Q: The target is a plasmid stabilization system protein from Planctomycetota.

Target sequence: MAEVVYAPEADDDLESIVGYIARDKPTAAREWLLKLRETCETIATQSGVGEERKGFGIPGCSSFSVGQYVVFFRPIEGGIEVSRVIHGSRDM

Starting nanobody sequence: EVQLVESGGRLVRTGGSLRLSCAASGFTSSIKPMGWFRQAPGKEREVVAAIMVKFNIDTHASFVKGRFTISRDNAKNTVYLQMNSLKPEDTAVYYCAASRKISGYGAIDYDYWGQGTQVTVSS

Backbone model:
């Protein structure tokens, strides 16, 4: 029902993170990606979850964390669009 | 252009095993995951398993955990779905698919599709 759309930049972020983890820990990379997808799907059904992020130049942008990574997203018709996925310690 | 051809679907008894094959031609480096979807009559097409060809990472839907295994033969550009402990609920048309997005999960994120192969599990 709820849709999760990943922007091209978010897709690139995911590929880089998965590749980084999978180099030494493919099971951990798989589990992280599944958790991220599951969380995004849950958020897509529950409008208003997450913290608003004003400094990123995207109106209505929110975020949530999966492990050490922060997922930035905004609402869209029928779900959410994920704009970026960034390591939390580097952004804060 | 990328073309996907499935094979191996047939009638099997409950508890049986079956291996599906998906041969890809025209494969390019832009393909990130390949996967298997299924569609039972009156239901939406749903993901069964996927493999990230670059990272050799596989994912499986919870309803097939421990029973189905996706794998890939790099030399033949072929993806397999080994199906064990089959149940009547597994009866569906199974589709091979490929995507240009690593983030893709559902059918909407997959760009290339095979024709489908029928799997029927009898009691």
């Amino acid at each position: 029902m709820a849709e999760v759309v990943y922007a091209p930049e978010a897709d690139d972020d995911l590929e880089s993170i998965v590749g980084y983890i999978a180099r030494d820990k493919p099971t951990a990379a798989r589990e992280w990606l599944l958790k991220l997808r599951e969380t995004c799907e849950t958020i897509a059904t529950q409008s208003g979850v997450g913290e608003e992020r004003k400094g990123f130049g995207i109106p209505g942008c929110s975020s949530f964390s999966v492990g050490q990574y922060v997922v930035f997203f905004r609402p869209i018709e029928g779900g959410i669009e994920v704009s970026r996925v960034i390591h939390g310690s580097r952004d804060m | 252009e990328v073309q996907l051809v499935e094979s191996g679907g047939r009638l099997v008894r409950t508890g049986g095993s079956l291996r599906l094959s998906c041969a890809a031609s025209g494969f390019t480096s832009s393909i990130k995951p390949m996967g298997w979807f299924r569609q039972a009559p009156g239901k939406e097409r749903e993901v069964v398993a996927a493999i990230m060809v670059k990272f050799n990472i596989d994912t499986h839907a919870s309803f097939v955990k421990g029973r189905f295994t996706i794998s890939r033969d790099n030399a033949k550009n072929t993806v397999y779905l080994q199906m064990n402990s089959l149940k009547p609920e597994d009866t569906a048309v199974y589709y091979c698919a490929a995507s240009r997005k690593i983030s893709g999960y559902g059918a909407i994120d997959y760009d290339y599709w095979g024709q489908g192969t029928q799997v029927t599990v009898s009691s």

A: All structures and binding outcomes here are predictions, with no measurements behind them.

Q: Numbering sequentially along each chain, what does p.Asp58Pro do in the binder's CDR2 loop?

A: Asp58 only grazes target Arg30, and the mutation is predicted to be tolerated. Pro58 makes a backbone hydrogen bond to that arginine, while gains and losses elsewhere appear to cancel. The starting sequence remains the working design.

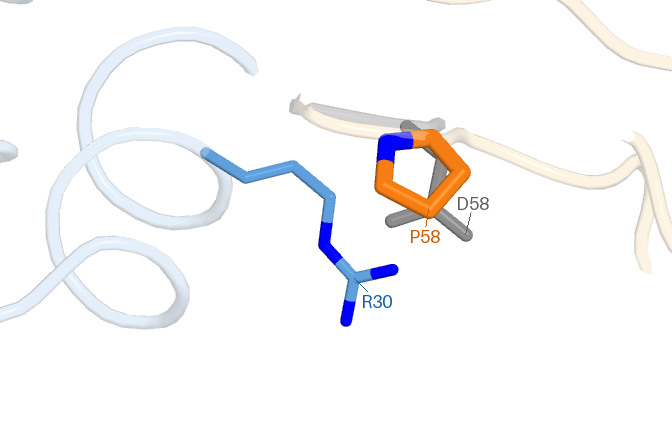
Close-up of p.Asp58Pro with target Arg30, showing the old side chain in gray, the new in orange and target residues in blue. The close-ups each come from a single predicted structure, whose polar contacts are dashed; the text counts only contacts that most of the models share.

Q: What about p.Gly106Tyr in CDR3?

A: Gly106 has no lasting target contact. Tyrosine is predicted to be neutral and is not kept. It hydrogen-bonds to target Glu41, but binder Ile102 and Gly104 lose their backbone hydrogen bonds to target Arg37, which may offset the gain.

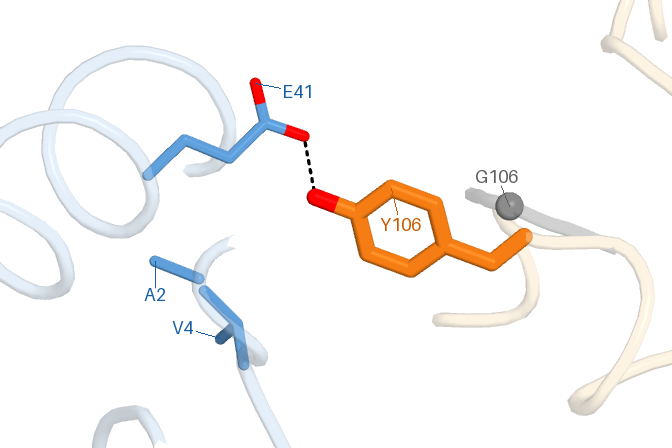
The p.Gly106Tyr site with target Ala2, Val4 and Glu41.

Q: How does p.Asp58Leu fare?

A: Replacing the aspartate that skims target Arg30 is again predicted to be tolerated, and the working design stays. Leucine touches Arg30 just as lightly, suggesting that little depends on this side chain.

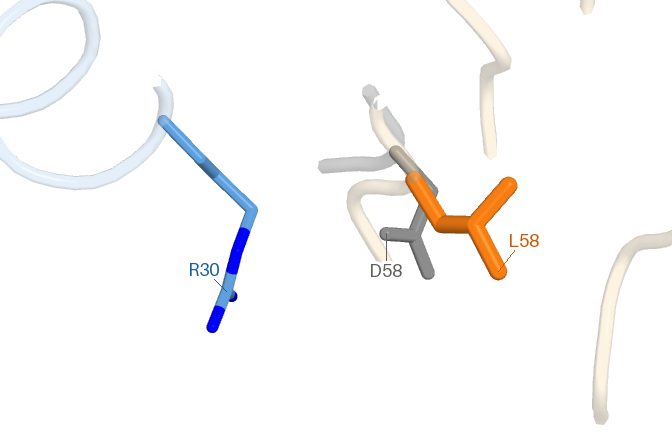
Mutation p.Asp58Leu beside target Arg30.

Q: And p.Lys54Asn together with p.Arg100Tyr?

A: Lys54 in CDR2 forms a salt bridge with target Glu15, and Arg100 in CDR3 brushes target Asp11. The pair is predicted to be damaging and is dropped. No reliable bound arrangement emerges. Removing positive charges beside an acidic patch is a plausible cause, though neither mutation can be blamed individually.

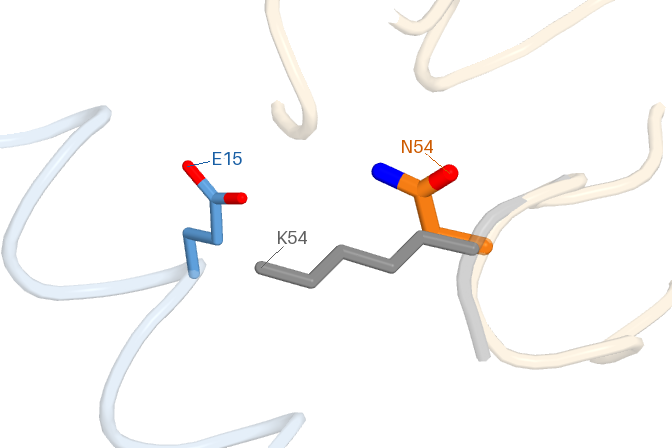
Mutation p.Lys54Asn with target Glu15.

Q: What happens with p.Ile57Gln?

A: Ile57 in CDR2 rests against target Ala22 and Arg30. Glutamine is predicted to be damaging, so isoleucine stays. The mutant's placement is uncertain, but a polar amide probably suits alanine's methyl group and arginine's hydrocarbon stem less well.

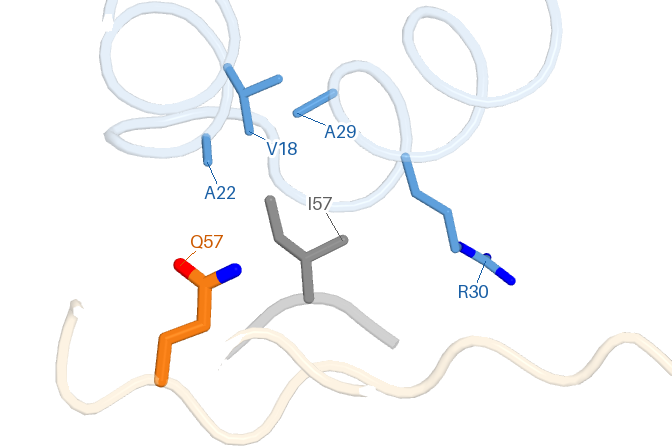
The p.Ile57Gln mutant laid onto the earlier pose, with target Val18, Ala22, Ala29 and Arg30.

Q: Suppose p.Ile57Trp comes with p.Ile102Arg?

A: Ile57 touches target Ala22 and Arg30. Ile102 in CDR3 nestles against Asp11, Leu14 and Glu15 on a target helix, with backbone hydrogen bonds to target Asp11 and Arg37. This combination is predicted to be severely damaging and is discarded. It yields no dependable complex. Bulk at 57, charge near target Leu14, or both could be responsible.

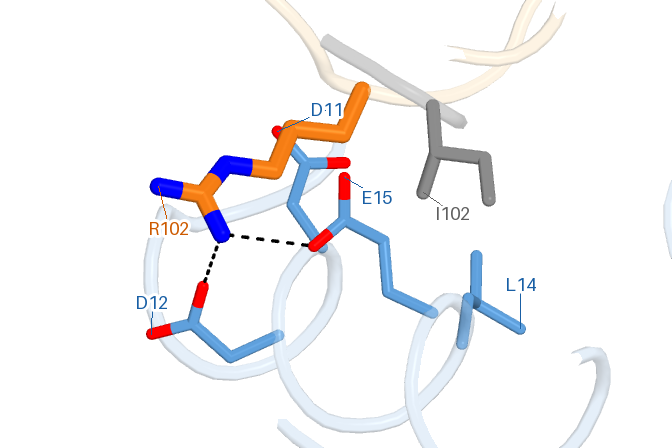
Mutation p.Ile102Arg among target Asp11, Asp12, Leu14 and Glu15.

Q: What does p.Thr59Glu change?

A: Thr59 in CDR2 lies against target Arg30 and Leu34. Glutamate is predicted to be tolerated, without being adopted. It trades that packing for a salt bridge to target Arg37, apparently an even exchange.

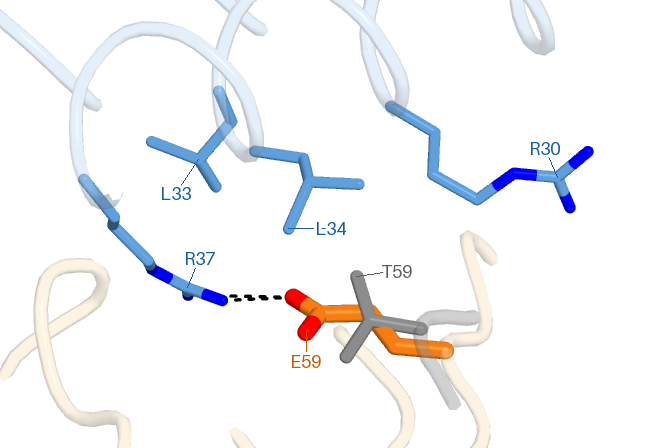
The p.Thr59Glu site with target Arg30, Leu33, Leu34 and Arg37.

Q: And p.Ile102Val?

A: Ile102 leans on target Asp11, Leu14 and Glu15. Shortening it is predicted to be neutral, leaving the working design unchanged. Valine loses the packing against Asp11 but retains the rest, along with the backbone hydrogen bonds, probably because it shares isoleucine's nonpolar, beta-branched shape.

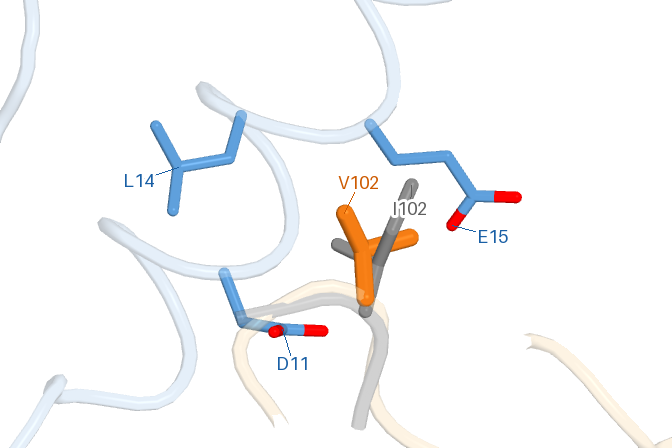
Mutation p.Ile102Val with target Asp11, Leu14 and Glu15.

Q: How about p.Met52Leu?

A: Met52 in CDR2 makes only glancing contact with target Leu33 and Arg37. Leucine is predicted to be advantageous and enters the working design. It merely grazes Leu33, while binder Lys101 gains contact with target Asp11 and binder Ile57 leaves target Ala22. Those shifts also appear in neutral mutants, so the contacts do not explain the benefit.

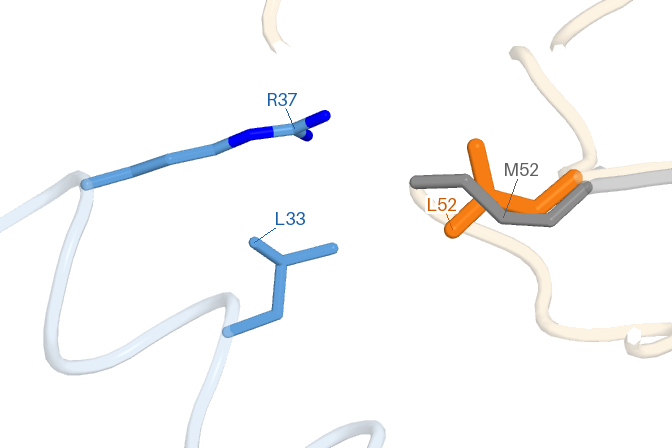
Mutation p.Met52Leu near target Leu33 and Arg37.

Q: With Leu52 in place, what does p.Gly104Tyr do?

A: Gly104 in CDR3 now just brushes target Arg37. The mutation is predicted to be damaging and is set aside. Tyrosine's contact is equally faint, offering no clear explanation. The loop may need glycine's backbone freedom.

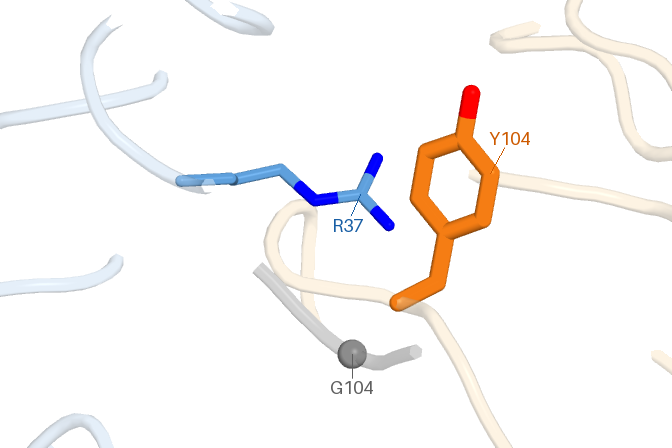
The p.Gly104Tyr site beside target Arg37.

Q: What of p.Ile102Lys?

A: Ile102 still sits against target Asp11, Leu14 and Glu15. Lysine is predicted to be severely damaging and is rejected. The mutant cannot be placed with confidence. Despite the nearby acids, this spot seems to need a compact nonpolar group over Leu14.

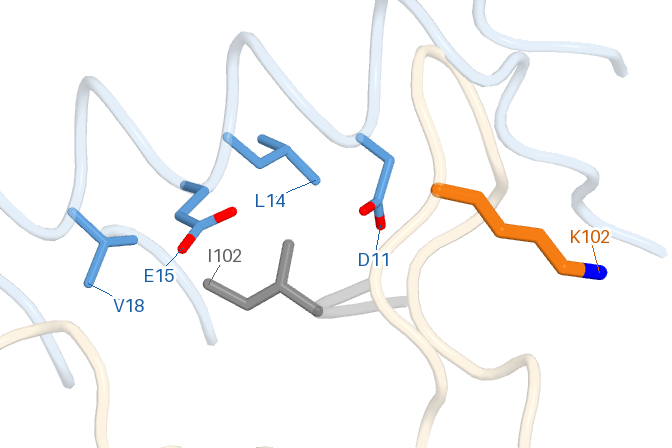
The p.Ile102Lys mutant laid onto the earlier pose, with target Asp11, Leu14, Glu15 and Val18.

Q: And p.Ile57Leu?

A: Ile57 now rests on target Arg30. Leucine is predicted to be tolerated but is not carried forward. It touches target Pro26 instead. Set beside the glutamine result, this suggests that aliphatic character matters more here than exact shape.

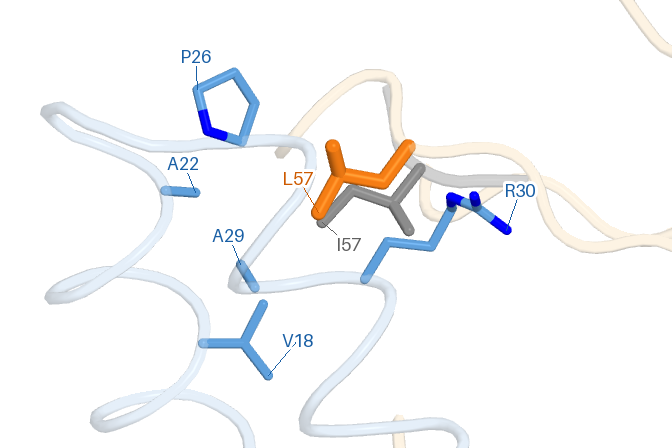
Mutation p.Ile57Leu with target Val18, Ala22, Pro26, Ala29 and Arg30.

Q: What comes of pairing p.Tyr105Trp with p.Ile108Arg?

A: Neither original CDR3 residue touches the target consistently. Together the mutations are predicted to be advantageous, and both join the working design. Trp105 lies against target Tyr6, Leu33 and Arg37. Arg108 reaches a target strand, packing and forming a salt bridge with Glu3 and hydrogen-bonding to the Val4 backbone. Binder Ile102 loses its backbone bond to target Arg37. A broader ring and a complementary charge could both help, but their shares cannot be separated.

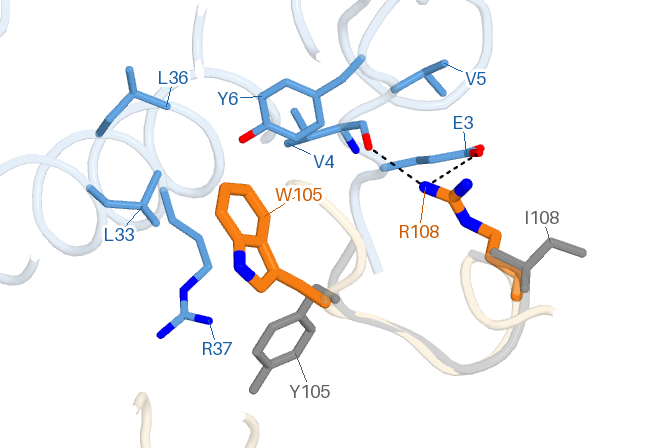
Mutations p.Tyr105Trp and p.Ile108Arg with target Glu3, Val4, Tyr6, Leu33 and Arg37.

Q: On that background, how does p.Lys32Arg do?

A: Lys32 in CDR1 lies along target Glu15 and forms a salt bridge with it. The swap is predicted to be neutral, so lysine stays. Arginine preserves both interactions, suggesting that either positive side chain serves.

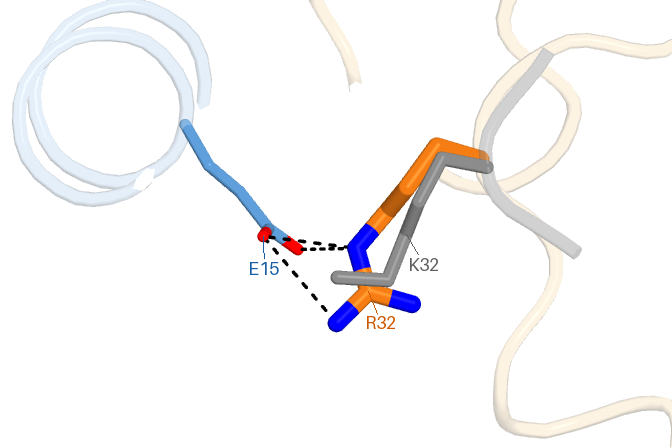
Mutation p.Lys32Arg beside target Glu15.

Q: And p.Lys32Tyr with p.Ser103His?

A: Lys32 pairs with target Glu15, while Ser103 in CDR3 touches target Tyr6 and hydrogen-bonds to target Asp11 through both backbone and side chain. Changing both is predicted to be severely damaging, and neither mutation is kept. No trustworthy binding geometry results. Losing the charge or crowding serine's small niche could each contribute.

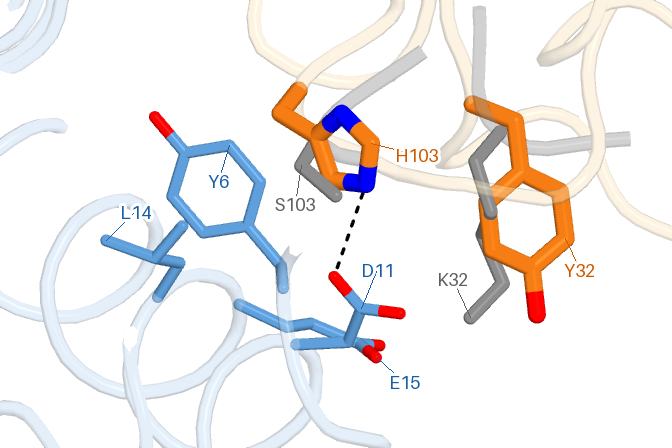
Mutations p.Lys32Tyr and p.Ser103His with target Tyr6, Asp11, Leu14 and Glu15.

Q: What about p.Leu52Ser with p.Ile102Leu?

A: Leu52 skims target Val18 and Leu33, and Ile102 contacts target Asp11, Leu14 and Glu15. The pair is predicted to be strongly damaging and is dropped. Ser52 makes no lasting contact. Leu102 keeps the backbone bond to Asp11, but its packing shifts from Asp11 to Val18, and binder Trp105 loses target Tyr6 and Leu33. Polarity at 52 or altered branching at 102 may unsettle this nonpolar patch.

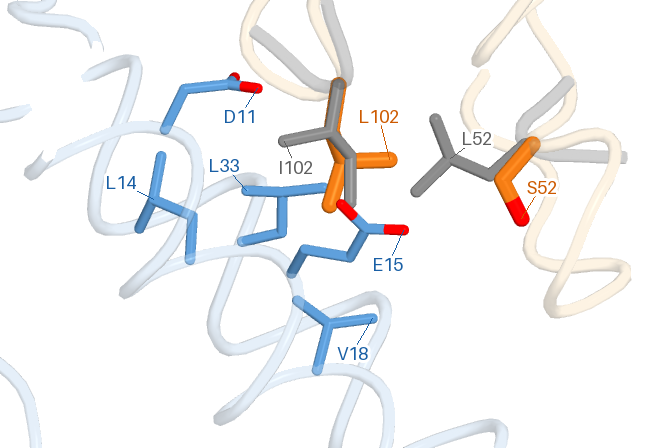
Mutations p.Leu52Ser and p.Ile102Leu with target Asp11, Leu14, Glu15, Val18 and Leu33.

Q: How does p.Gly106Tyr fare in the current working design?

A: Gly106 still lacks a stable target contact. Here tyrosine is predicted to be advantageous and is kept. It both hydrogen-bonds to and rests against target Glu41, and binder Thr59 gains a hydrogen bond to target Arg37, although binder Trp105 loses target Tyr6 and Leu33. The backbone bonds to Arg37 that this mutation costs in the starting design are already absent, which may explain the different outcome.

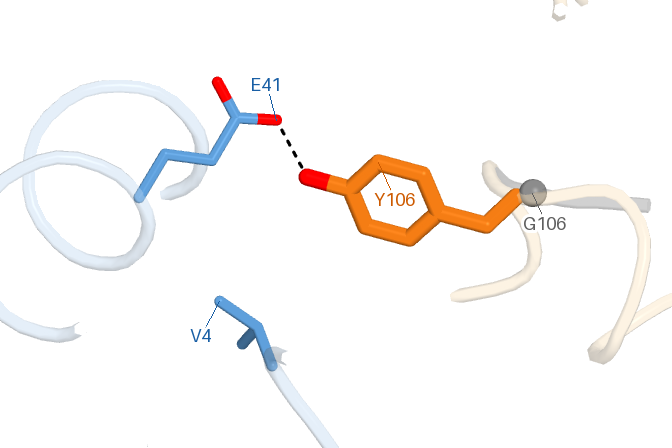
Mutation p.Gly106Tyr with target Val4 and Glu41.

Q: Which design ranks highest overall?

A: The one carrying p.Met52Leu, p.Tyr105Trp, p.Gly106Tyr and p.Ile108Arg. Together they are predicted to be strongly advantageous over the start, with moderate confidence in the modelled interface.

Its sequence: EVQLVESGGRLVRTGGSLRLSCAASGFTSSIKPMGWFRQAPGKEREVVAAILVKFNIDTHASFVKGRFTISRDNAKNTVYLQMNSLKPEDTAVYYCAASRKISGWYARDYDYWGQGTQVTVSS

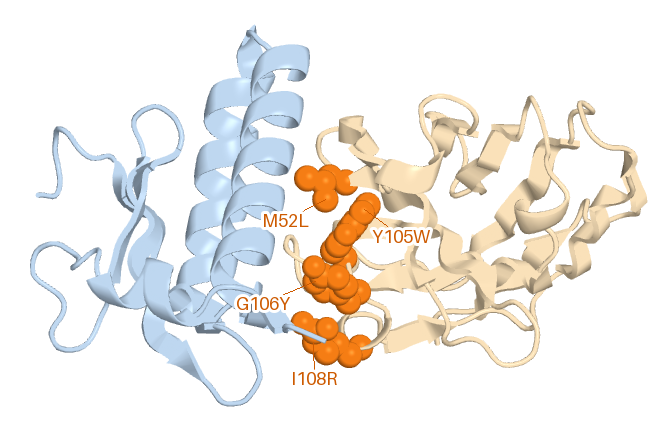
The whole final complex, with the target pale blue, the binder pale orange and side chains that differ from the start as orange spheres.

Q: What does this target want from a binder?

A: Along the target helix bearing Asp11, Leu14 and Glu15, the predictions favor a positive charge at binder position 32, isoleucine or valine at 102, and probably a small hydrogen-bonding residue like serine at 103. Binder Phe55 covers target Glu15, Val18 and Gly19, though no mutant tests it.

Toward target Arg30, Leu33, Arg37 and Glu41, they favor leucine at binder position 52, an aliphatic residue at 57 and, given the other retained mutations, tyrosine at 106. Binder Trp105 and Arg108 are favored as a pair, extending the interface to the target strand at Glu3. Binder positions 58 and 59 appear more forgiving.

The predictions argue against lysine at binder position 102, glutamine at 57 and tyrosine at 104. Less directly, the double mutants caution against removing positive charges near target Asp11 and Glu15, enlarging binder Ser103, or combining serine at 52 with leucine at 102.